# Interface mutations in a minibinder designed against pyrophosphatase PpaX

The starting design is a 65-residue minibinder that rests its strands, several loops and the start of a helix against the pyrophosphatase PpaX. All structures here are generated by a model, and every effect on binding is predicted from them rather than measured.

Target sequence: MQIKENNIMAKINTVLFDFDGTIMDTNNVILQSWQHTFRTVEGKERPREEILSTFGEPLYVTMEKKLPQISVEEGAAIYRGFHYDHFTDLISLFPGIIELLEELKKRGIKIGLVTSRLRHTTEIGLNKFDMMKYFDSIVTCDDTEKFKPDPEPALVALQQLDAKPEETLMVGDSLYDILCARGAGIRSALVGWALAVSEEEKTGKDAPDYIIEKAEDLLEIL

Starting binder sequence: MKIEAEVSYSSWIEAELKTDDGKIFYFVTDENLSKSELKERFQEFLKSKGIDVDPKDITLYFEQF

Modelled complex:
């Protein structure tokens, strides 16, 4: 916990969460979709760490690099076929998320979701884990013209929650969450399970206000 | 002609553009674009492929892969 916390003391009464990579863990469905593709094309799996190192790259860029022996069209069809068929079965929550949301509700903290995902598929994920009840506002790509890193999604959430930016914390797993929050005048927290933010980005000009290692650590900031 | 664009938007924009007749085109950029800017870029991209469409006939679907 940073000594600066005491010196920047607007109390947080509103938390905005990103969904994919923050609350909902899609890493396993992505990993298994790649392993299915490698098994189909090469007859074997590849080391887990090799696949993880590609997370964040566009599908067809990784496909062309890793499986140049087939067309991107063929490889993408294999990958997406598995991904689509197994999405709901293979998604999970990151550890401690439900307990965190329950504690935030107990404290009377307003909770928003801010995602670039469609409302329909967002609700499928939320309903799988019985999580709709925790969110006082759900802002999806359906609600905005612009996407993260533009602040519009966060600003829409603030309006729906009747929340002040200085009393709000945005929690996410990507640089785009941090930049979106900054543009809206909102403090940011990067989750420690984030895979797409480099060490340089964590400490550079676009660094988050906070980095948390476990979901429960968020409670130390509030 | 109607275009269905399946878009993944993160540090990169990646899209699969599917035409009414079943052709599939892949688009990628590192630009930050709004919905209307995406449709204009897709129109421009498809025009380079010989396909002339109005941006209003491009439907965006956002997924993570």
């Amino acid at each position: 916990m940073q000594i600066k916390e005491n010196n920047i003391m607007a109390k947080i009464n509103t938390v905005l969460f990103d969904f994919d990579g923050t609350i909902m863990d899609t890493n396993n469905v992505i990993l298994q979709s790649w392993q299915h593709t490698f098994r189909t094309v090469e007859g074997k799996e590849r080391p887990r760490e090799e696949i993880l190192s590609t997370f964040g790259e566009p599908l067809y860029v990784t496909m062309e690099k890793k499986l140049p022996q087939i067309s991107v069209e063929e490889g993408a069809a294999i990958y997406r076929g598995f991904h689509y068929d197994h999405f709901t079965d293979l998604i999970s929550l990151f550890p401690g998320i439900i307990e965190l949301l329950e504690e935030l509700k107990k404290r009377g903290i307003k909770i928003g979701l801010v995602t670039s995902r469609l409302r329909h598929t967002t609700e499928i994920g939320l309903n799988k884990f019985d999580m709709m009840k925790y969110f006082d506002s759900i802002v999806t790509c359906d609600d905005t013209e612009k996407f993260k890193p533009d602040p519009e999604p966060a600003l829409v959430a603030l309006q729906q929650l009747d929340a002040k930016p200085e009393e709000t914390l945005m929690v996410g797993d990507s640089l785009y969450d941090i930049l979106c929050a900054r543009g809206a005048g909102i403090r940011s927290a990067l989750v420690g399970w984030a895979l797409a933010v480099s060490e340089e980005e964590k400490t550079g000009k676009d660094a988050p206000d906070y980095i948390i290692e476990k979901a429960e650590d968020l409670l130390e900031i509030l | 002609m109607k275009i269905e664009a399946e878009v993944s938007y993160s540090s990169w924009i990646e899209a699969e553009l599917k035409t009414d007749d079943g052709k599939i085109f892949y688009f990628v950029t590192d630009e930050n674009l709004s919905k209307s800017e995406l449709k204009e870029r897709f129109q421009e991209f498809l025009k380079s492929k010989g396909i002339d469409v109005d941006p209003k006939d491009i439907t965006l679907y956002f997924e993570q892969f």

In one region, binder E14 hydrogen-bonds to the backbone of target L59 and Y60, while binder W12 and V28 lie against target P58. In another, binder S34, K35 and S36 engage the target around E145, and binder Y9 and F62 meet target F147. The binder's terminal F65 reaches target R80 and H83. Each variant is compared with the parent sequence, meaning the best design up to that point.

## 1. F62->A + F65->P

With F62->A + F65->P, computed binding goes down sharply. In the parent sequence, F62 touches target C141 and F147, and F65 touches target R80 and H83. The variant cannot be placed reliably on the target. Lost aromatic surface is a plausible cause, but neither mutation can be singled out.

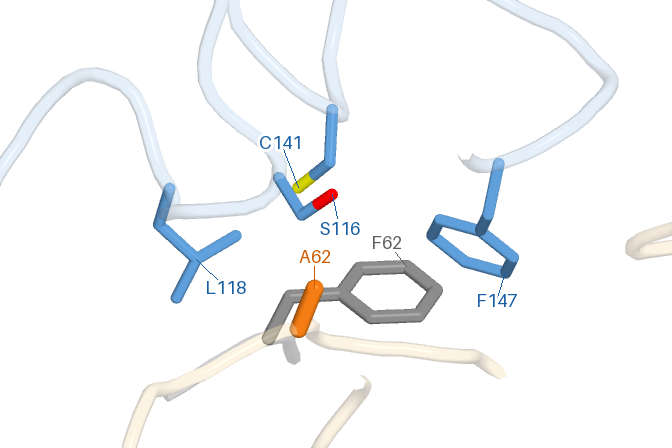
F62->A near target S116, L118, C141 and F147, with the old side chain gray, the new one orange and target residues blue. Each close-up shows one of several predicted models, with close polar atoms joined by dashes; the text goes by what most predictions agree on, which may be fewer bonds.

## 2. Q64->D

Q64->D comes out ahead in the prediction and is carried forward. The glutamine only grazes the target, whereas aspartate forms a salt bridge with target R117 and hydrogen-bonds to target T121 and the L118 backbone. A short, negatively charged side chain appears to suit this site, outweighing losses that include the salt bridge from binder E16 to target R80.

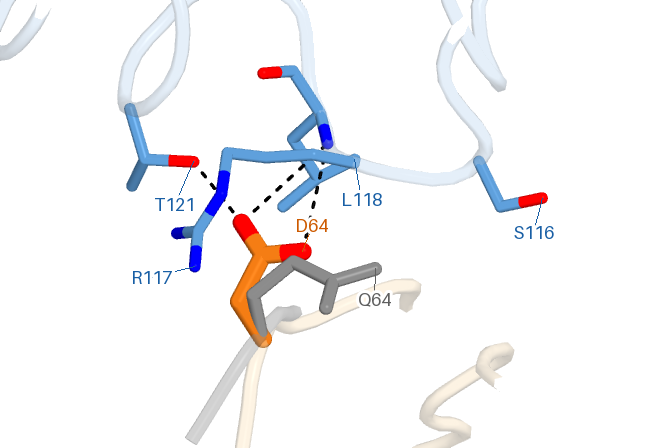
Q64->D beside target R117, L118 and T121, with the old binder laid onto the new pose.

## 3. N32->S + F65->N

N32->S + F65->N is predicted to be neutral and is not retained. Serine gives up the contact N32 makes with target P149. At the terminus, polar bonds to target R80 and H83 replace the ring's contacts with target Y60 and R80, perhaps an even exchange.

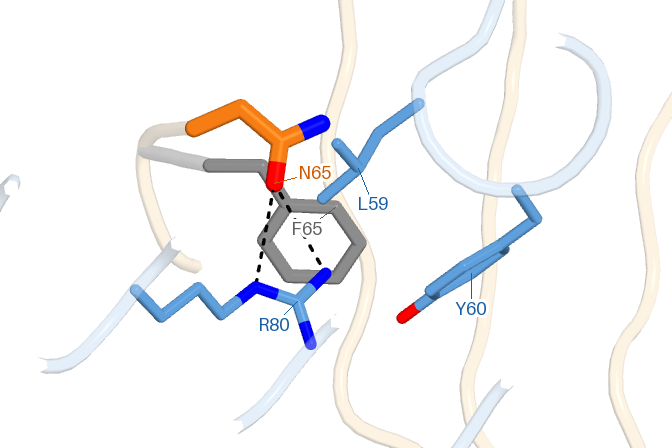
F65->N near target L59, Y60 and R80.

## 4. Y26->F + D64->N

The variant Y26->F + D64->N scores below the parent sequence. Asparagine keeps the hydrogen bonds to target L118 and T121 but loses the salt bridge with R117. Phenylalanine keeps the ring contacts but cannot hydrogen-bond to the backbone of target E73. Either missing polar interaction could account for the decline.

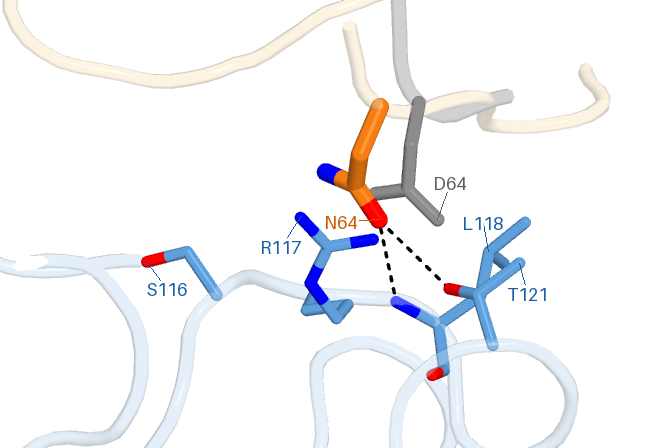
D64->N beside target R117, L118 and T121.

## 5. S8->I + I24->V

S8->I + I24->V is expected to enhance affinity, and both mutations enter the parent sequence. On the first strand, S8 has no stable partner, while isoleucine reaches target L59. Valine on the third strand largely withdraws from target E73, which gains a salt bridge with binder K18. The new hydrophobic contact may contribute, although it is not tested alone.

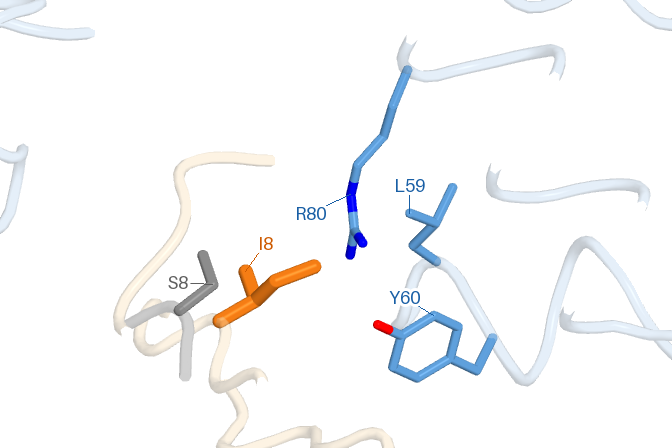
S8->I near target L59, Y60 and R80.

## 6. E16->I

Computed binding stays level with E16->I. Isoleucine removes a negative charge on the second strand close to target E73 and touches target Y60, V72 and E73. However, binder W12 and Y26 lose hydrogen bonds to the target backbone, which may cancel any benefit.

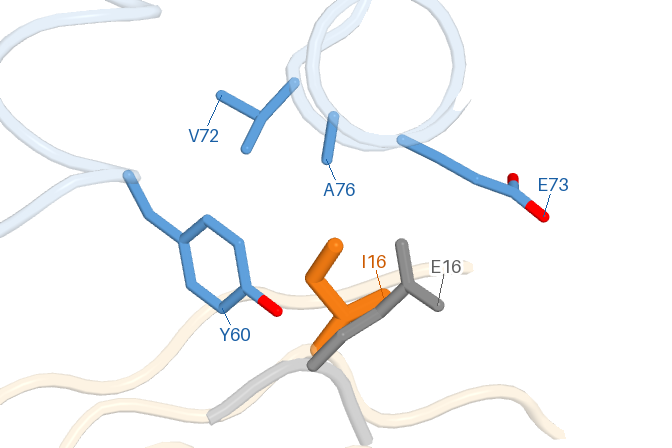
E16->I beside target Y60, V72, E73 and A76.

## 7. Y26->F + K35->M

Y26->F + K35->M falls far behind in the prediction, and no dependable bound arrangement emerges. In the parent sequence, K35 on the helix hydrogen-bonds to the backbone of target C141 and T144 and lies along target E145 and F147. Methionine lacks its ammonium group, and phenylalanine lacks the hydroxyl that bonds to target E73.

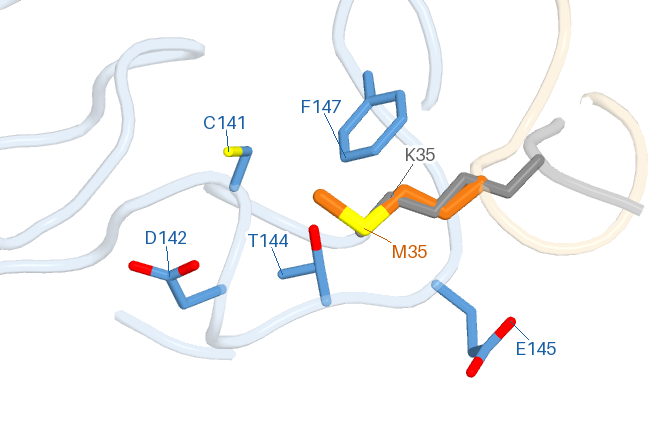
K35->M near target C141, T144, E145 and F147.

## 8. I8->M + K35->M

I8->M + K35->M is predicted to be very harmful. It alters the residue touching target L59 and again removes the lysine, leaving the binder's placement uncertain. The recurrence with a different partner mutation suggests that the lysine's bonds to the target backbone matter.

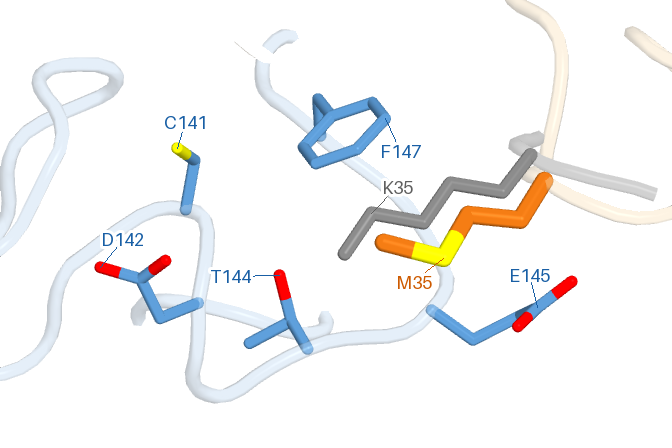
K35->M with target C141, D142, T144, E145 and F147.

## 9. E14->L

E14->L alone is expected to reduce affinity greatly. The glutamate on the second strand lies against target P58, L59 and Y60 and hydrogen-bonds to the backbone of the latter two. Leucine cannot accept these bonds. The binder shifts, leaving L14 just brushing target A76, which suggests that the carboxylate helps hold the strands in position.

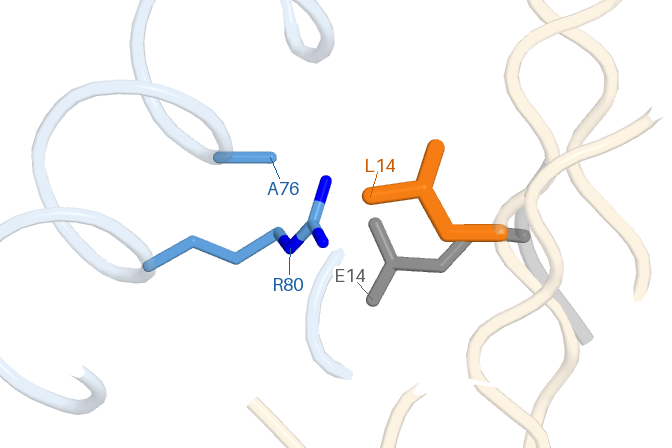
E14->L near target A76 and R80, with the old binder laid onto the new pose.

## 10. E16->A + F65->L

E16->A + F65->L scores about level with the parent sequence. Alanine removes the like charge near target E73, but binder K18 loses its salt bridge there. F65, by now nestled among target I30, L59 and Y79, gives way to a leucine that retains only L59. Relieved repulsion may offset these losses.

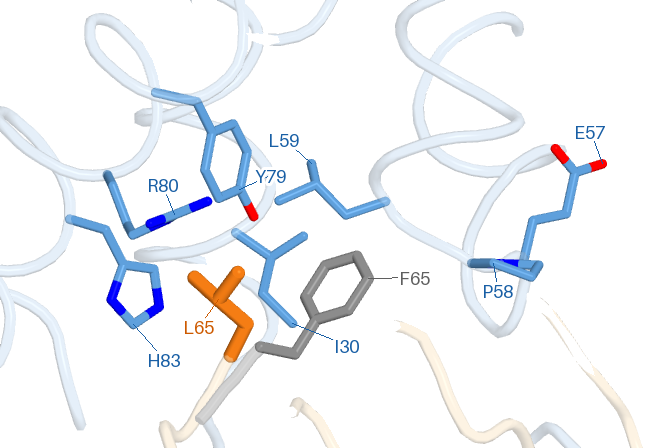
F65->L near target I30, L59 and Y79.

## 11. A15->G + F65->Y

The prediction is essentially unchanged by A15->G + F65->Y. Binder position 15 only skims target Y60 in either form. Tyrosine preserves the terminal ring's contacts and adds a hydrogen bond to target W34, so an extra bond need not bring a predicted gain.

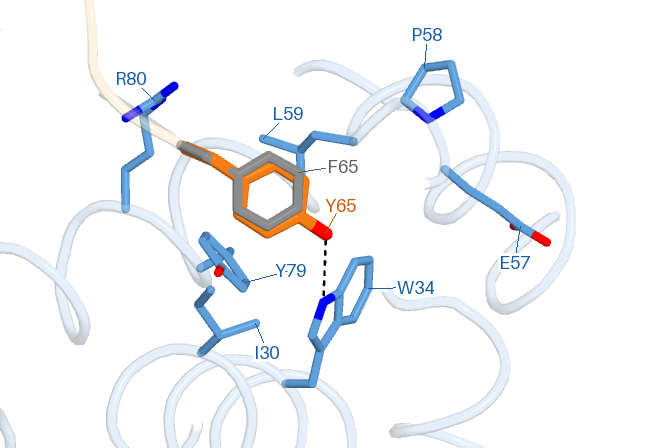
F65->Y beside target I30, W34, L59 and Y79.

## 12. Y9->V + S11->Q

Computed binding goes up with Y9->V + S11->Q, and this variant becomes the parent sequence. Valine on the first strand still touches target F147. Glutamine in the following loop keeps a backbone hydrogen bond to target Y176 and now also rests against it, while binder I8 gains target Y60. Closer packing may explain the improvement, which belongs to the pair.

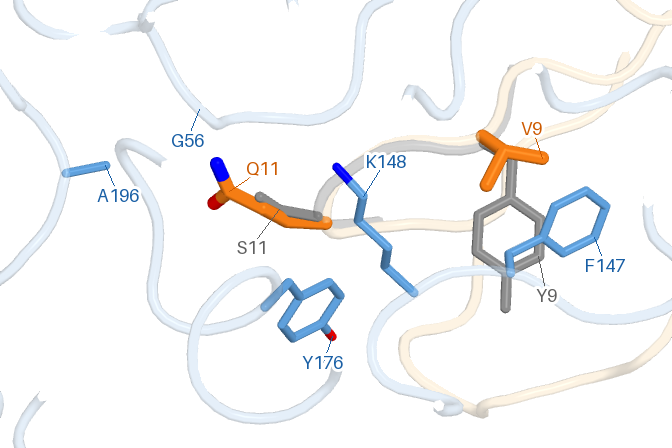
Y9->V + S11->Q near target G56, F147 and Y176.

## 13. Y26->T + S36->K

Y26->T + S36->K comes out behind in the prediction. Threonine stays against target Y60 and V72 but loses the hydrogen bond to the target's E73 backbone. Lysine forfeits the serine's side-chain bond to target E145. Binder I8 and K18 also lose contacts.

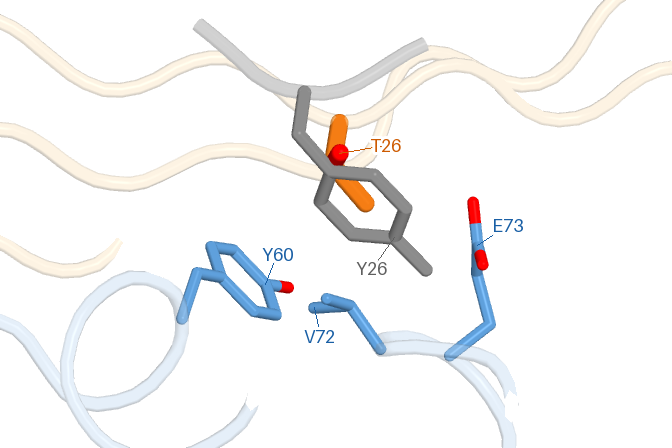
Y26->T beside target Y60, V72 and E73.

## 14. S36->K

By itself, S36->K is predicted to be harmless, though it is not adopted. This helix residue keeps its backbone hydrogen bond to target E145, and the lost side-chain bond appears dispensable. The preceding decline therefore probably stems from Y26->T, alone or in combination.

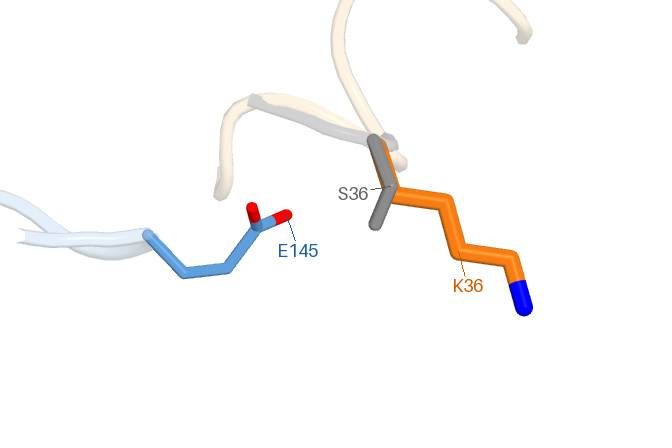
S36->K beside target E145.

## 15. A15->V + K35->F

A15->V + K35->F scores far below the parent sequence, with no trustworthy model of the complex. A15 hardly reaches target Y60, although valine could disturb the binder itself. The likelier cause is that phenylalanine, like methionine, cannot reproduce the lysine's bonds to target C141 and T144.

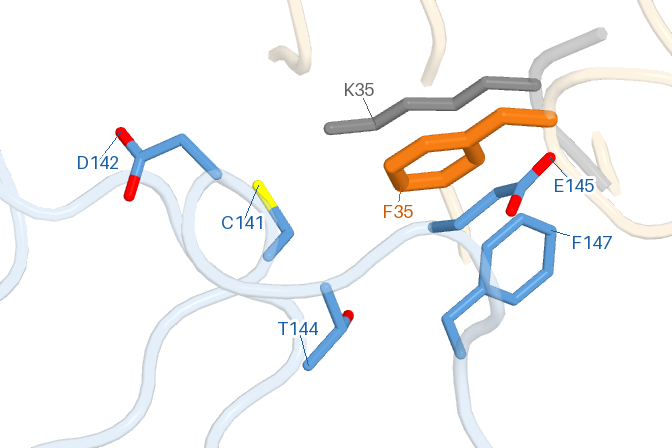
K35->F near target C141, T144, E145 and F147.

## 16. F42->I

F42->I leaves computed binding about where it was. Neither side chain at this helix position makes lasting contact with the target. Elsewhere, binder F62 gains target C141 and binder S34 loses its hydrogen bond to target E145.

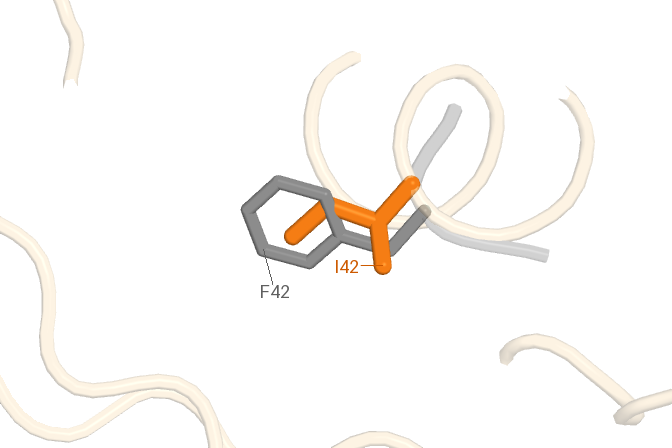
F42->I, with no target residue close enough to be drawn.

## 17. E14->M + L33->I

E14->M + L33->I is expected to reduce affinity. Methionine maintains contact with target P58, L59 and Y60 but loses the backbone hydrogen bonds, while binder position 33 remains at the fringe of target F147. The retained packing may explain why the decline is milder than with E14->L.

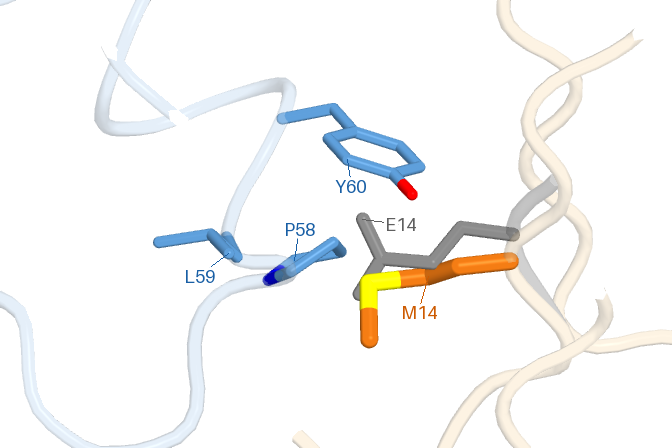
E14->M beside target P58, L59 and Y60.

## 18. S34->L + L38->V

Computed binding drops steeply with S34->L + L38->V. Leucine in the loop touches target K146 in place of the serine's bond and contact with target E145, and valine in the helix loses a marginal contact with target F147. Binder I8 also leaves target L59 and Y60. Since variant 16 tolerates losing the S34 hydrogen bond, that loss alone is unlikely to explain the result.

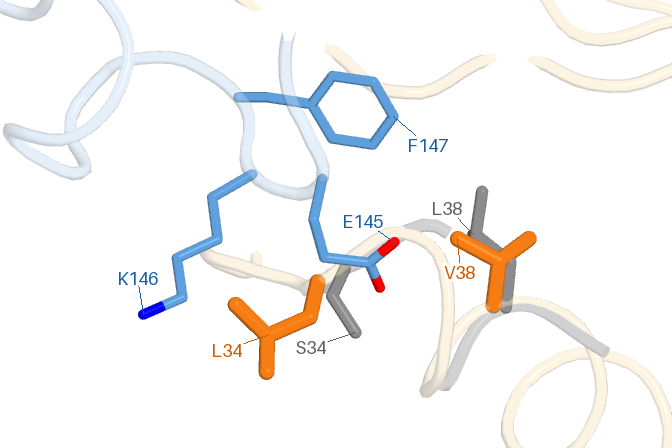
S34->L + L38->V near target E145, K146 and F147.

## The final design and what the predictions favor

Variant 12 is the best design overall, carrying S8->I + Y9->V + S11->Q + I24->V + Q64->D. It comes out far ahead of the starting design in the prediction, and its interface is modelled with confidence.

Final binder sequence: MKIEAEVIVSQWIEAELKTDDGKVFYFVTDENLSKSELKERFQEFLKSKGIDVDPKDITLYFEDF

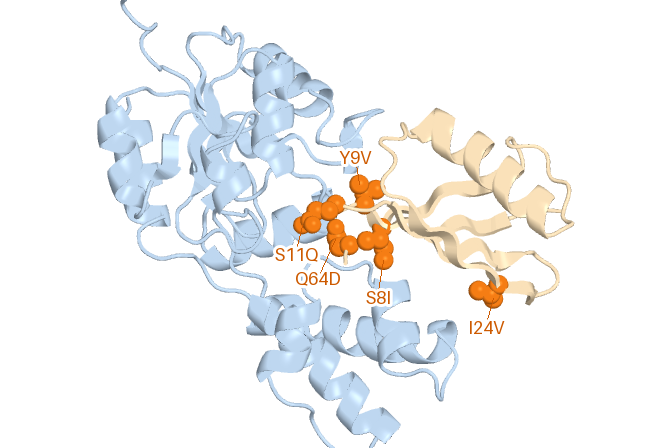
The final complex, with the target pale blue, the binder pale orange and side chains that differ from the start as orange spheres.

The predictions favor charged anchors on the binder: E14 against the backbone of target L59 and Y60, K35 against the backbone of target C141 and T144, and D64 beside target R117, L118 and T121. The case for K35 rests on paired mutations.

Around these anchors, they favor a tyrosine at binder position 26 that reaches the backbone of target E73. Hydrophobic I8 against target L59 and Y60, compact V9 against target F147 and Q11 against target Y176 also fit, although each arrives with a partner mutation. Binder positions 16, 36, 42 and 65 each tolerate some substitution without a predicted gain.

The main change to avoid is a hydrophobic replacement for binder E14 or K35. The predictions also argue against F62->A + F65->P, Y26->F + D64->N and S34->L + L38->V. Added packing appears useful against this target when the polar anchors stay in place.